# Fitting an antibody to the loops of a DUF7668 domain

A site made mostly of loops poses a mixed chemical problem. Greasy side chains need cover from water, while nearby backbone groups and charges need polar partners. Our target, a DUF7668 domain-containing protein from Pseudomonadota, presents such a surface. Every structure and effect here comes from a prediction model, and no binding was measured.

Target sequence: MQSMDCAAVDLVKHVVELLVAGEFDAAAQVASYSRLSAEDIAEAIRSYGCILINPPSHVWQELDVISVAIAAQPTWSVVCNLWTLEEGRSDLSLVCTIAMPAGIDGPSIEIDGIYVR

Starting antibody Fv: VH: EVQLQESGPSLVKPSQTLSLTCSVTGDSITSEIWSWIRKFPGNKLEYMGYISYGGSTYYHPSLKSRISITRDTSKNQYYLQLNSVTTEDTATYYCASVTGDVWGAGTTVTVSS VL: DIVLTQSPATLSVTPGDSVSLSCRASQSLDKKVHWYQQKSHESPRLLIKYASTLESGIPSRFSGSGSGTDFTLSINSVETEDFGMYFCQQWRKLPLTFGGGTKLEIK

In silico complex, binder last:
Amino acid sequence: MQSMDCAAVDLVKHVVELLVAGEFDAAAQVASYSRLSAEDIAEAIRSYGCILINPPSHVWQELDVISVAIAAQPTWSVVCNLWTLEEGRSDLSLVCTIAMPAGIDGPSIEIDGIYVR
Amino acid sequence: EVQLQESGPSLVKPSQTLSLTCSVTGDSITSEIWSWIRKFPGNKLEYMGYISYGGSTYYHPSLKSRISITRDTSKNQYYLQLNSVTTEDTATYYCASVTGDVWGAGTTVTVSS
Amino acid sequence: DIVLTQSPATLSVTPGDSVSLSCRASQSLDKKVHWYQQKSHESPRLLIKYASTLESGIPSRFSGSGSGTDFTLSINSVETEDFGMYFCQQWRKLPLTFGGGTKLEIK
Repeated sequence: MQSMDCAAVDLVKHVVELLVAGEFDAAAQVASYSRLSAEDIAEAIRSYGCILINPPSHVWQELDVISVAIAAQPTWSVVCNLWTLEEGRSDLSLVCTIAMPAGIDGPSIEIDGIYVR
Repeated sequence: EVQLQESGPSLVKPSQTLSLTCSVTGDSITSEIWSWIRKFPGNKLEYMGYISYGGSTYYHPSLKSRISITRDTSKNQYYLQLNSVTTEDTATYYCASVTGDVWGAGTTVTVSS
Repeated sequence: DIVLTQSPATLSVTPGDSVSLSCRASQSLDKKVHWYQQKSHESPRLLIKYASTLESGIPSRFSGSGSGTDFTLSINSVETEDFGMYFCQQWRKLPLTFGGGTKLEIK
């Protein structure tokens, strides 16, 4: 089973940190592609109605990751639970796609959605 | 049953650092988010900040330049450090769970020359 | 910062009276308001979460209502142990902020 590179995990972590900081334009901009606009991201978080906080550090070793076997380049689907001041670990999740494109320095991230699971 | 107890000096001189300890019993300090809150003379409450599960912190913006919240997981304690105090920092200081369901007894700190 | 304005500042009543304490917010909180009681020489005690949810162990004579910007703590038939300070706190966004309090005192 192929595991995600440390740089790929760091990219997911960076996006989550931007969401916690309320930097939704920056979060959308870090993604090479996002299905959600900054406004869509903000609304998904606002409608959930809780205060995001940074996850504890062990979360980054335990990400829910699925390799995308049919992709032309190394690609993973990632589900990352967001954390809130009210709940700790919440049912609200960031769903994203990480790829390691050939000829590019480092991973790319696509924000697929923010969902209650 | 979770219990919190503040400890530290009752008198601090202006320009010095106020240092307080919260001792937690009945729960692991890493399983909750823990706060410092103070009550000024005149009954005004101020939320100072918290320390979260992995040790990350939040500070009230007005205090961010002078406040530090830390913990020692082996002692099950967390700490408040407030630098460069003035008489306006005179207050009763509480440790509390972030949800507010458990509070310490409070410790009164006077800042005076 | 979200400002919470509590009124009245002081409320003088006789045991057995029913009372309502007001908390008004500078912006909409939805239902993200908690209520605390603080008696003389004690730490605050959580009474109500999220505008209307009574904490375990709190007498049923306490209730909370409201949403948006106007919130009420009601005490049906005040008892002698209820005298003290009452604070609202908002949980809509950081920094968490408190109201200035209402002192409930014996007439």

HC and LC mark the antibody's heavy and light chains, each numbered sequentially; residues without either label belong to the target.

At the start, HC I33, HC Y50, HC V98, LC W91 and LC L96 surround L85. HC Y53 lies against P56, W83 and G88, and LC L94 against I51. LC K32 forms a salt bridge with E86 and a hydrogen bond to the G49 backbone. This design is the current lead until a candidate improves on it.

## HC Y to I at position 50, Y to K at 53, V to M at 98; LC L to E at 96

This combination is predicted to be very harmful. HC Y50, HC V98 and LC L96 all contact L85 in the current lead, but the candidate has no reliable pose. Placing charges against hydrophobic surfaces may be costly, though no single substitution can be blamed.

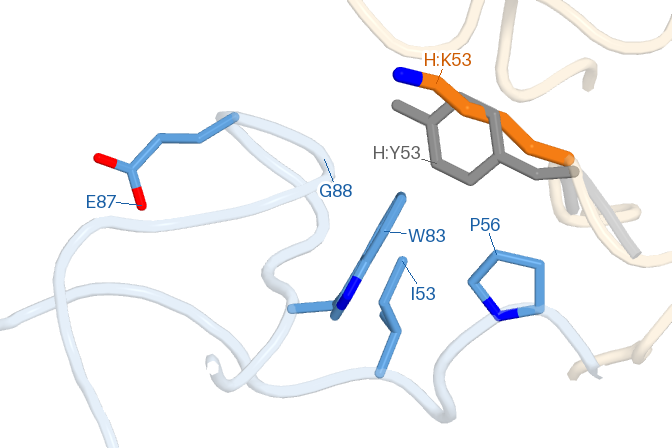
HC Y to K at position 53, overlaid on the earlier pose near P56 and W83, with the old side chain gray, the new one orange and target residues blue. Throughout, dashed lines are the polar contacts of just the one model drawn; the text counts only contacts that most of the models share.

## HC Y to I at position 53

Isoleucine is predicted to be harmful. Tyrosine in this CDR-H2 position covers P56, W83 and G88, whereas isoleucine only grazes P56 and W83. Branching close to the backbone may leave it poorly shaped to reach them.

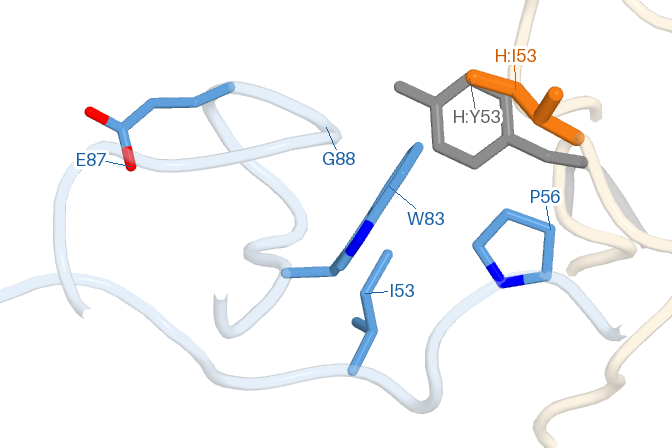
HC Y to I at position 53, beside P56, W83 and G88.

## HC I to V at position 33, S to D at 52, Y to L at 53; LC W to F at 91

Together these are predicted to be helpful, and the candidate becomes the current lead. Where serine merely brushed I53, HC D52 packs against I53 and N54 and hydrogen-bonds to the N54 backbone. HC L53 keeps P56 and W83, trading G88 for I53. HC V33 retains L85, while LC F91 keeps E86 but loses L85.

Neighbors join in: HC G54 makes backbone hydrogen bonds with N54 and P55, and HC S56 bonds to N54. CDR-H2 appears better seated, but the credit belongs to the group.

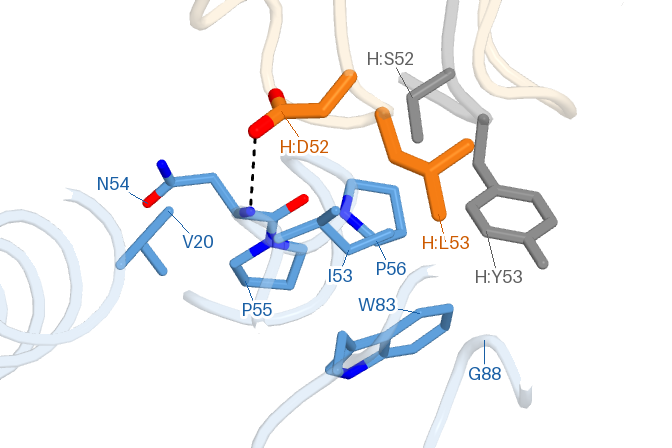
HC Y to L at position 53 and S to D at 52, near I53, N54, P56 and W83.

## LC L to I at position 94

This substitution is predicted to be harmless, with no gain, so leucine stays. Both isomers rest on I51, suggesting that this CDR-L3 contact needs no exact shape.

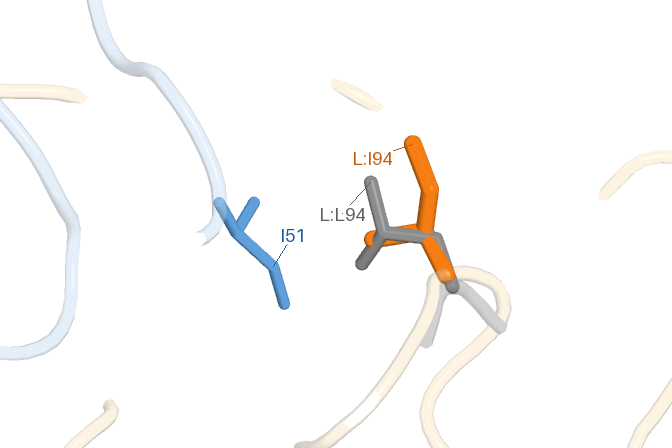
LC L to I at position 94, next to I51.

## HC S to M at position 56

Methionine is predicted to be helpful and is carried forward. Serine both packs on N54 and hydrogen-bonds to it; methionine keeps only the packing. A larger nonpolar surface may be worth more here than a hydrogen bond for which water competes.

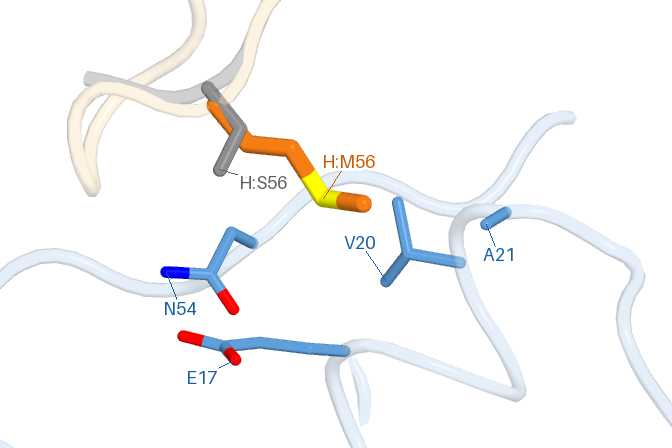
HC S to M at position 56, near N54, E17 and V20.

## LC F to W at position 91

Restoring tryptophan is predicted to be harmless. The larger ring regains L85 while keeping E86, yet the added contact brings no clear benefit. Phenylalanine remains.

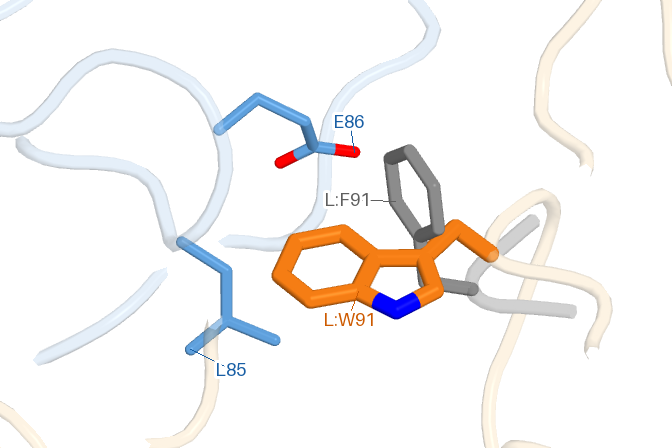
LC F to W at position 91, beside L85 and E86.

## HC L to Y at position 53

The return to tyrosine is predicted to be harmful. It touches I53, P56 and W83 as leucine does, and adds P55, so lost contacts cannot explain the result. Leucine may simply fit this patch better in the remodeled loop.

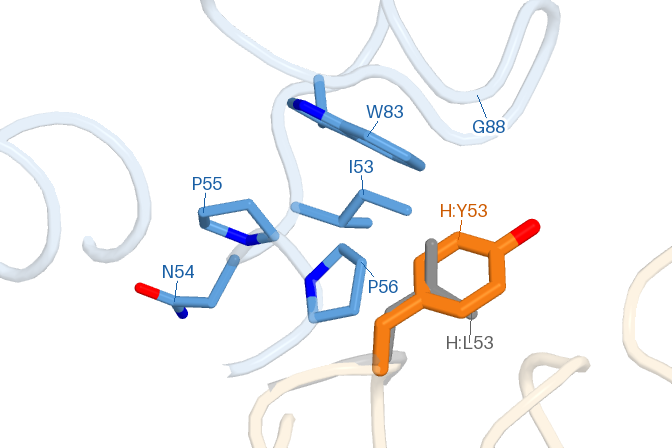
HC L to Y at position 53, among I53, P55, P56 and W83.

## HC G to P at position 54

Proline here is predicted to be harmful. Glycine's backbone hydrogen bonds with N54 and P55 give way to packing, and HC D52 loses its packing on I53 and N54. Proline lacks an amide hydrogen and restricts backbone angles, which probably disturbs the loop's fit.

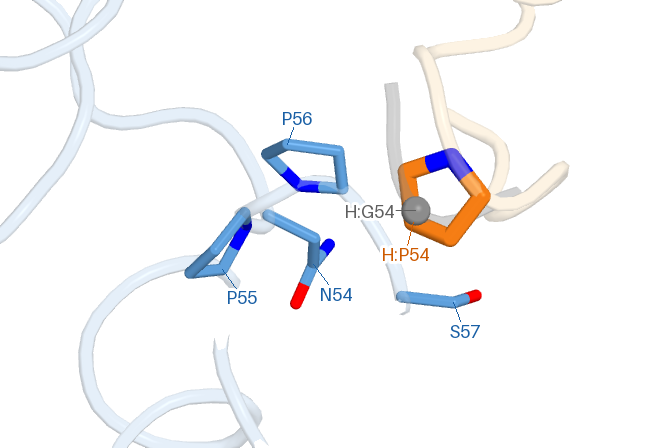
HC G to P at position 54, facing N54 and P55.

## LC L to Q at position 94

Glutamine is predicted to be harmless and is not adopted. It lies against I51 as leucine does, so this contact seems to tolerate a polar side chain too.

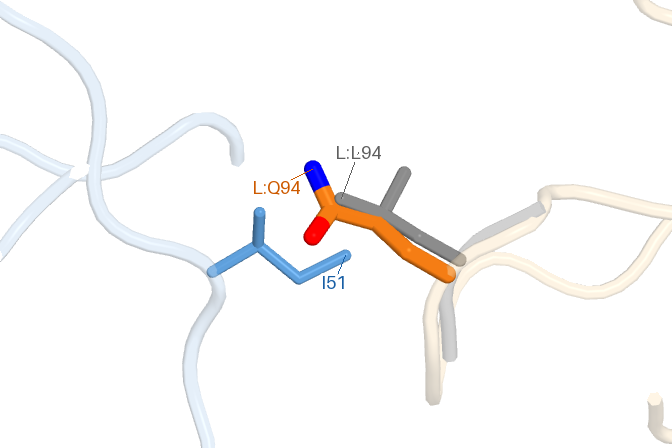
LC L to Q at position 94, next to I51.

## HC G to D at position 54, T to S at 99; LC F to W at 91, R to F at 92

The set is predicted to be severely harmful, and no dependable pose emerges. In the current lead, HC G54 bonds to the target backbone, LC F91 meets E86, LC R92 skims G49 and I51, and HC T99 has no stable contact. Tryptophan alone is tolerated at LC 91. Losing glycine is a plausible cause, but is not isolated here.

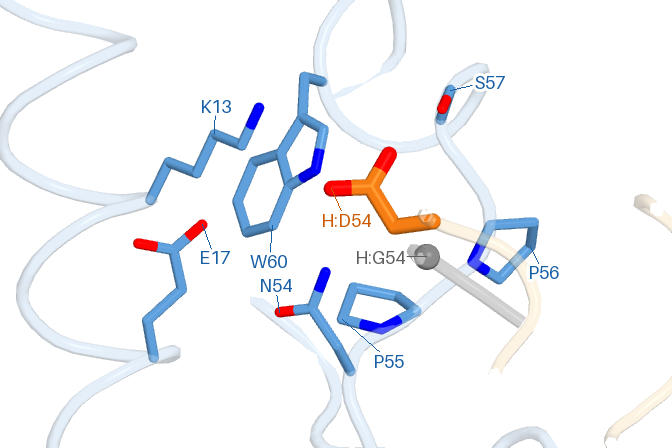
HC G to D at position 54, overlaid on the earlier pose near N54, P55 and P56.

## HC Y to N at position 50, D to N at 52; LC K to T at 32, F to L at 91

These substitutions are predicted to be highly harmful, leaving the complex without a trustworthy pose. They alter the residues that cover L85, bond to the N54 backbone, and engage G49 and E86. Threonine cannot replace lysine's salt bridge, but the individual costs are unknown.

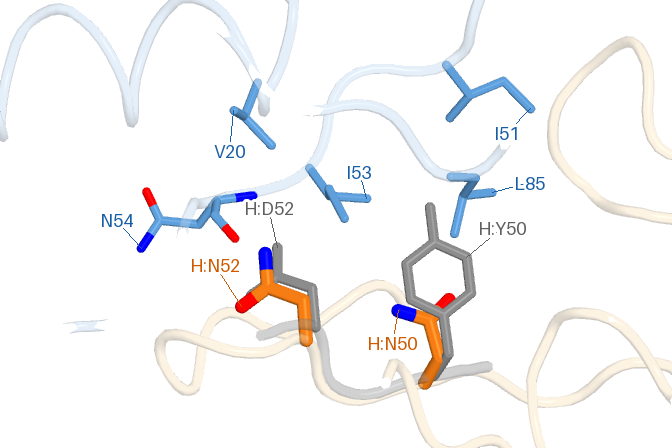
HC D to N at position 52 and Y to N at 50, overlaid on the earlier pose near I53, N54 and L85.

## LC F to M at position 91

A flexible methionine is predicted to be harmless. It contacts L85 instead of E86, suggesting that an aromatic ring is optional. The current lead keeps phenylalanine.

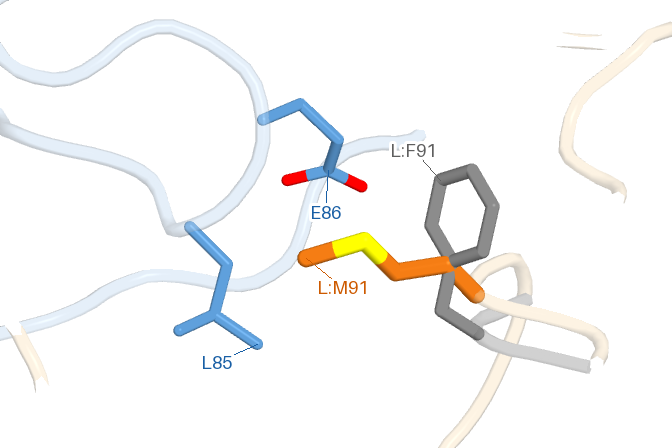
LC F to M at position 91, beside L85 and E86.

## HC D to Y at position 52

Even alone, this substitution is predicted to be very harmful. Aspartate nestles against I53 and N54 and bonds to the N54 backbone; with tyrosine, no reliable pose is found. The ring is probably too bulky and cannot reproduce that bond.

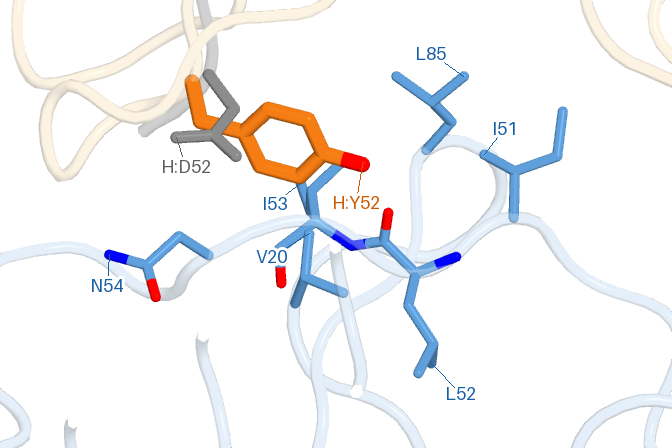
HC D to Y at position 52, overlaid on the earlier pose near I53 and N54.

## HC V to Y at position 98

Enlarging this CDR-H3 residue is predicted to be strongly harmful. Both side chains contact L85, so the contacts leave the loss unexplained. Crowding among the residues around L85 is one possibility.

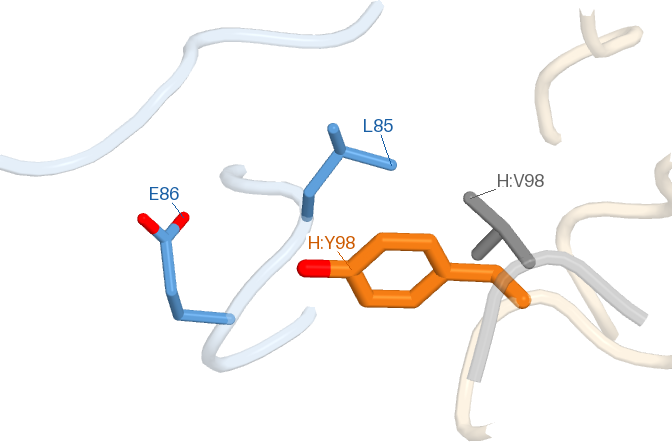
HC V to Y at position 98, near L85 and E86.

## LC K to L at position 93

Removing this charge is predicted to be harmless, and lysine is retained. Either residue only brushes I51, probably too lightly for its chemistry to matter.

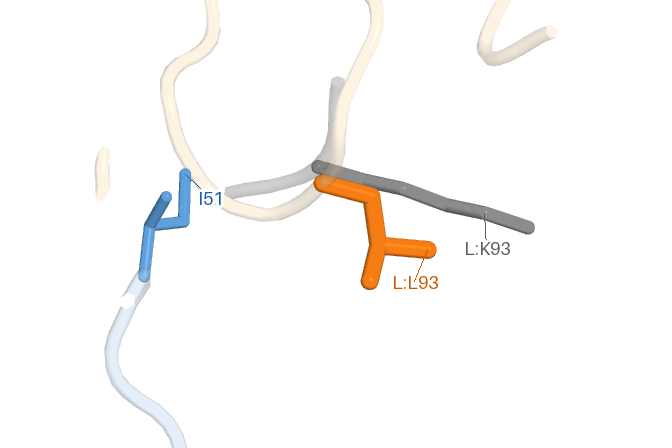
LC K to L at position 93, near I51.

## HC M to F at position 56

Phenylalanine is predicted to be harmless but no improvement, so methionine stays. The ring keeps N54 and also reaches E17. Either sizable nonpolar side chain appears to serve.

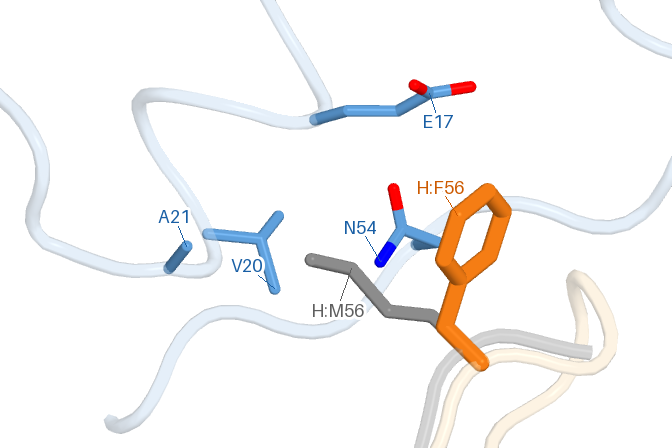
HC M to F at position 56, near N54 and E17.

## HC T to A at position 57

Alanine is predicted to be helpful and joins the current lead. Neither residue makes a persistent target contact, so direct interactions do not explain the gain. An effect on CDR-H2 conformation is possible.

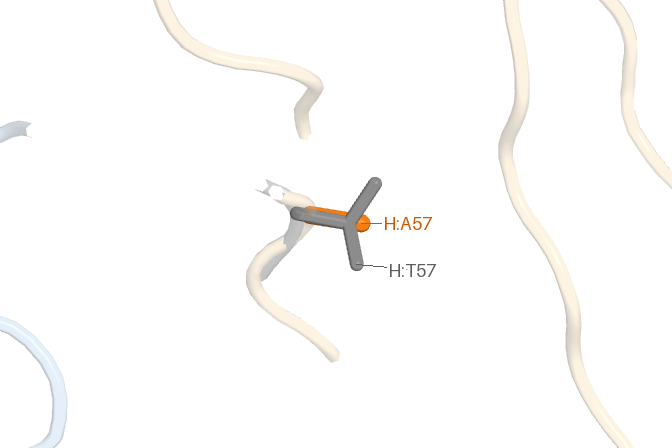
HC T to A at position 57, with no target residue close enough to draw.

## The resulting design

The best design carries HC V33, D52, L53, M56 and A57, plus LC F91. It is predicted to be far better than the start, with a confidently modeled interface.

Final sequence: VH: EVQLQESGPSLVKPSQTLSLTCSVTGDSITSEVWSWIRKFPGNKLEYMGYIDLGGMAYYHPSLKSRISITRDTSKNQYYLQLNSVTTEDTATYYCASVTGDVWGAGTTVTVSS VL: DIVLTQSPATLSVTPGDSVSLSCRASQSLDKKVHWYQQKSHESPRLLIKYASTLESGIPSRFSGSGSGTDFTLSINSVETEDFGMYFCQQFRKLPLTFGGGTKLEIK

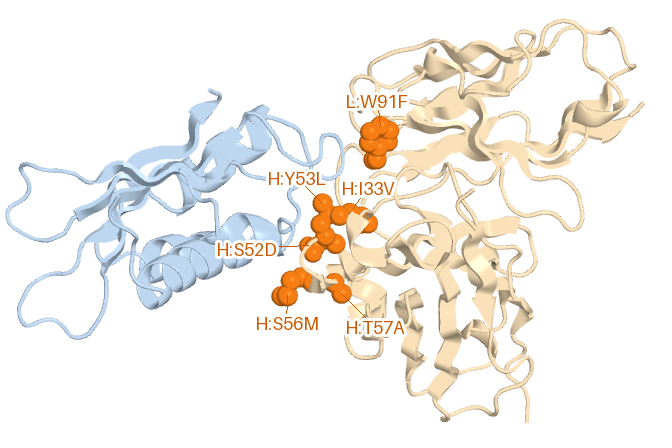
The final complex, with the target pale blue, the binder pale orange and side chains that differ from the start as orange spheres.

## What this target wants from a binder

The predictions favor a close fit between CDR-H2 and the loop from I53 to P56. That means a compact hydrogen-bonding aspartate at HC 52, leucine at HC 53 against I53, P56 and W83, and glycine at HC 54 for backbone pairing. They also favor methionine or phenylalanine at HC 56 over N54, and alanine at HC 57.

L85 is covered by HC V33, HC Y50 and HC V98, while LC K32 pairs with E86 and the G49 backbone. These are sensible to preserve, though only HC 98 is tested alone. LC 91 accepts several large hydrophobic residues, and LC 93 and 94 tolerate changes in polarity.

The predictions argue against tyrosine at HC 52 or 98, isoleucine or tyrosine at HC 53, and proline at HC 54. Touching more target residues does not by itself improve the predicted fit.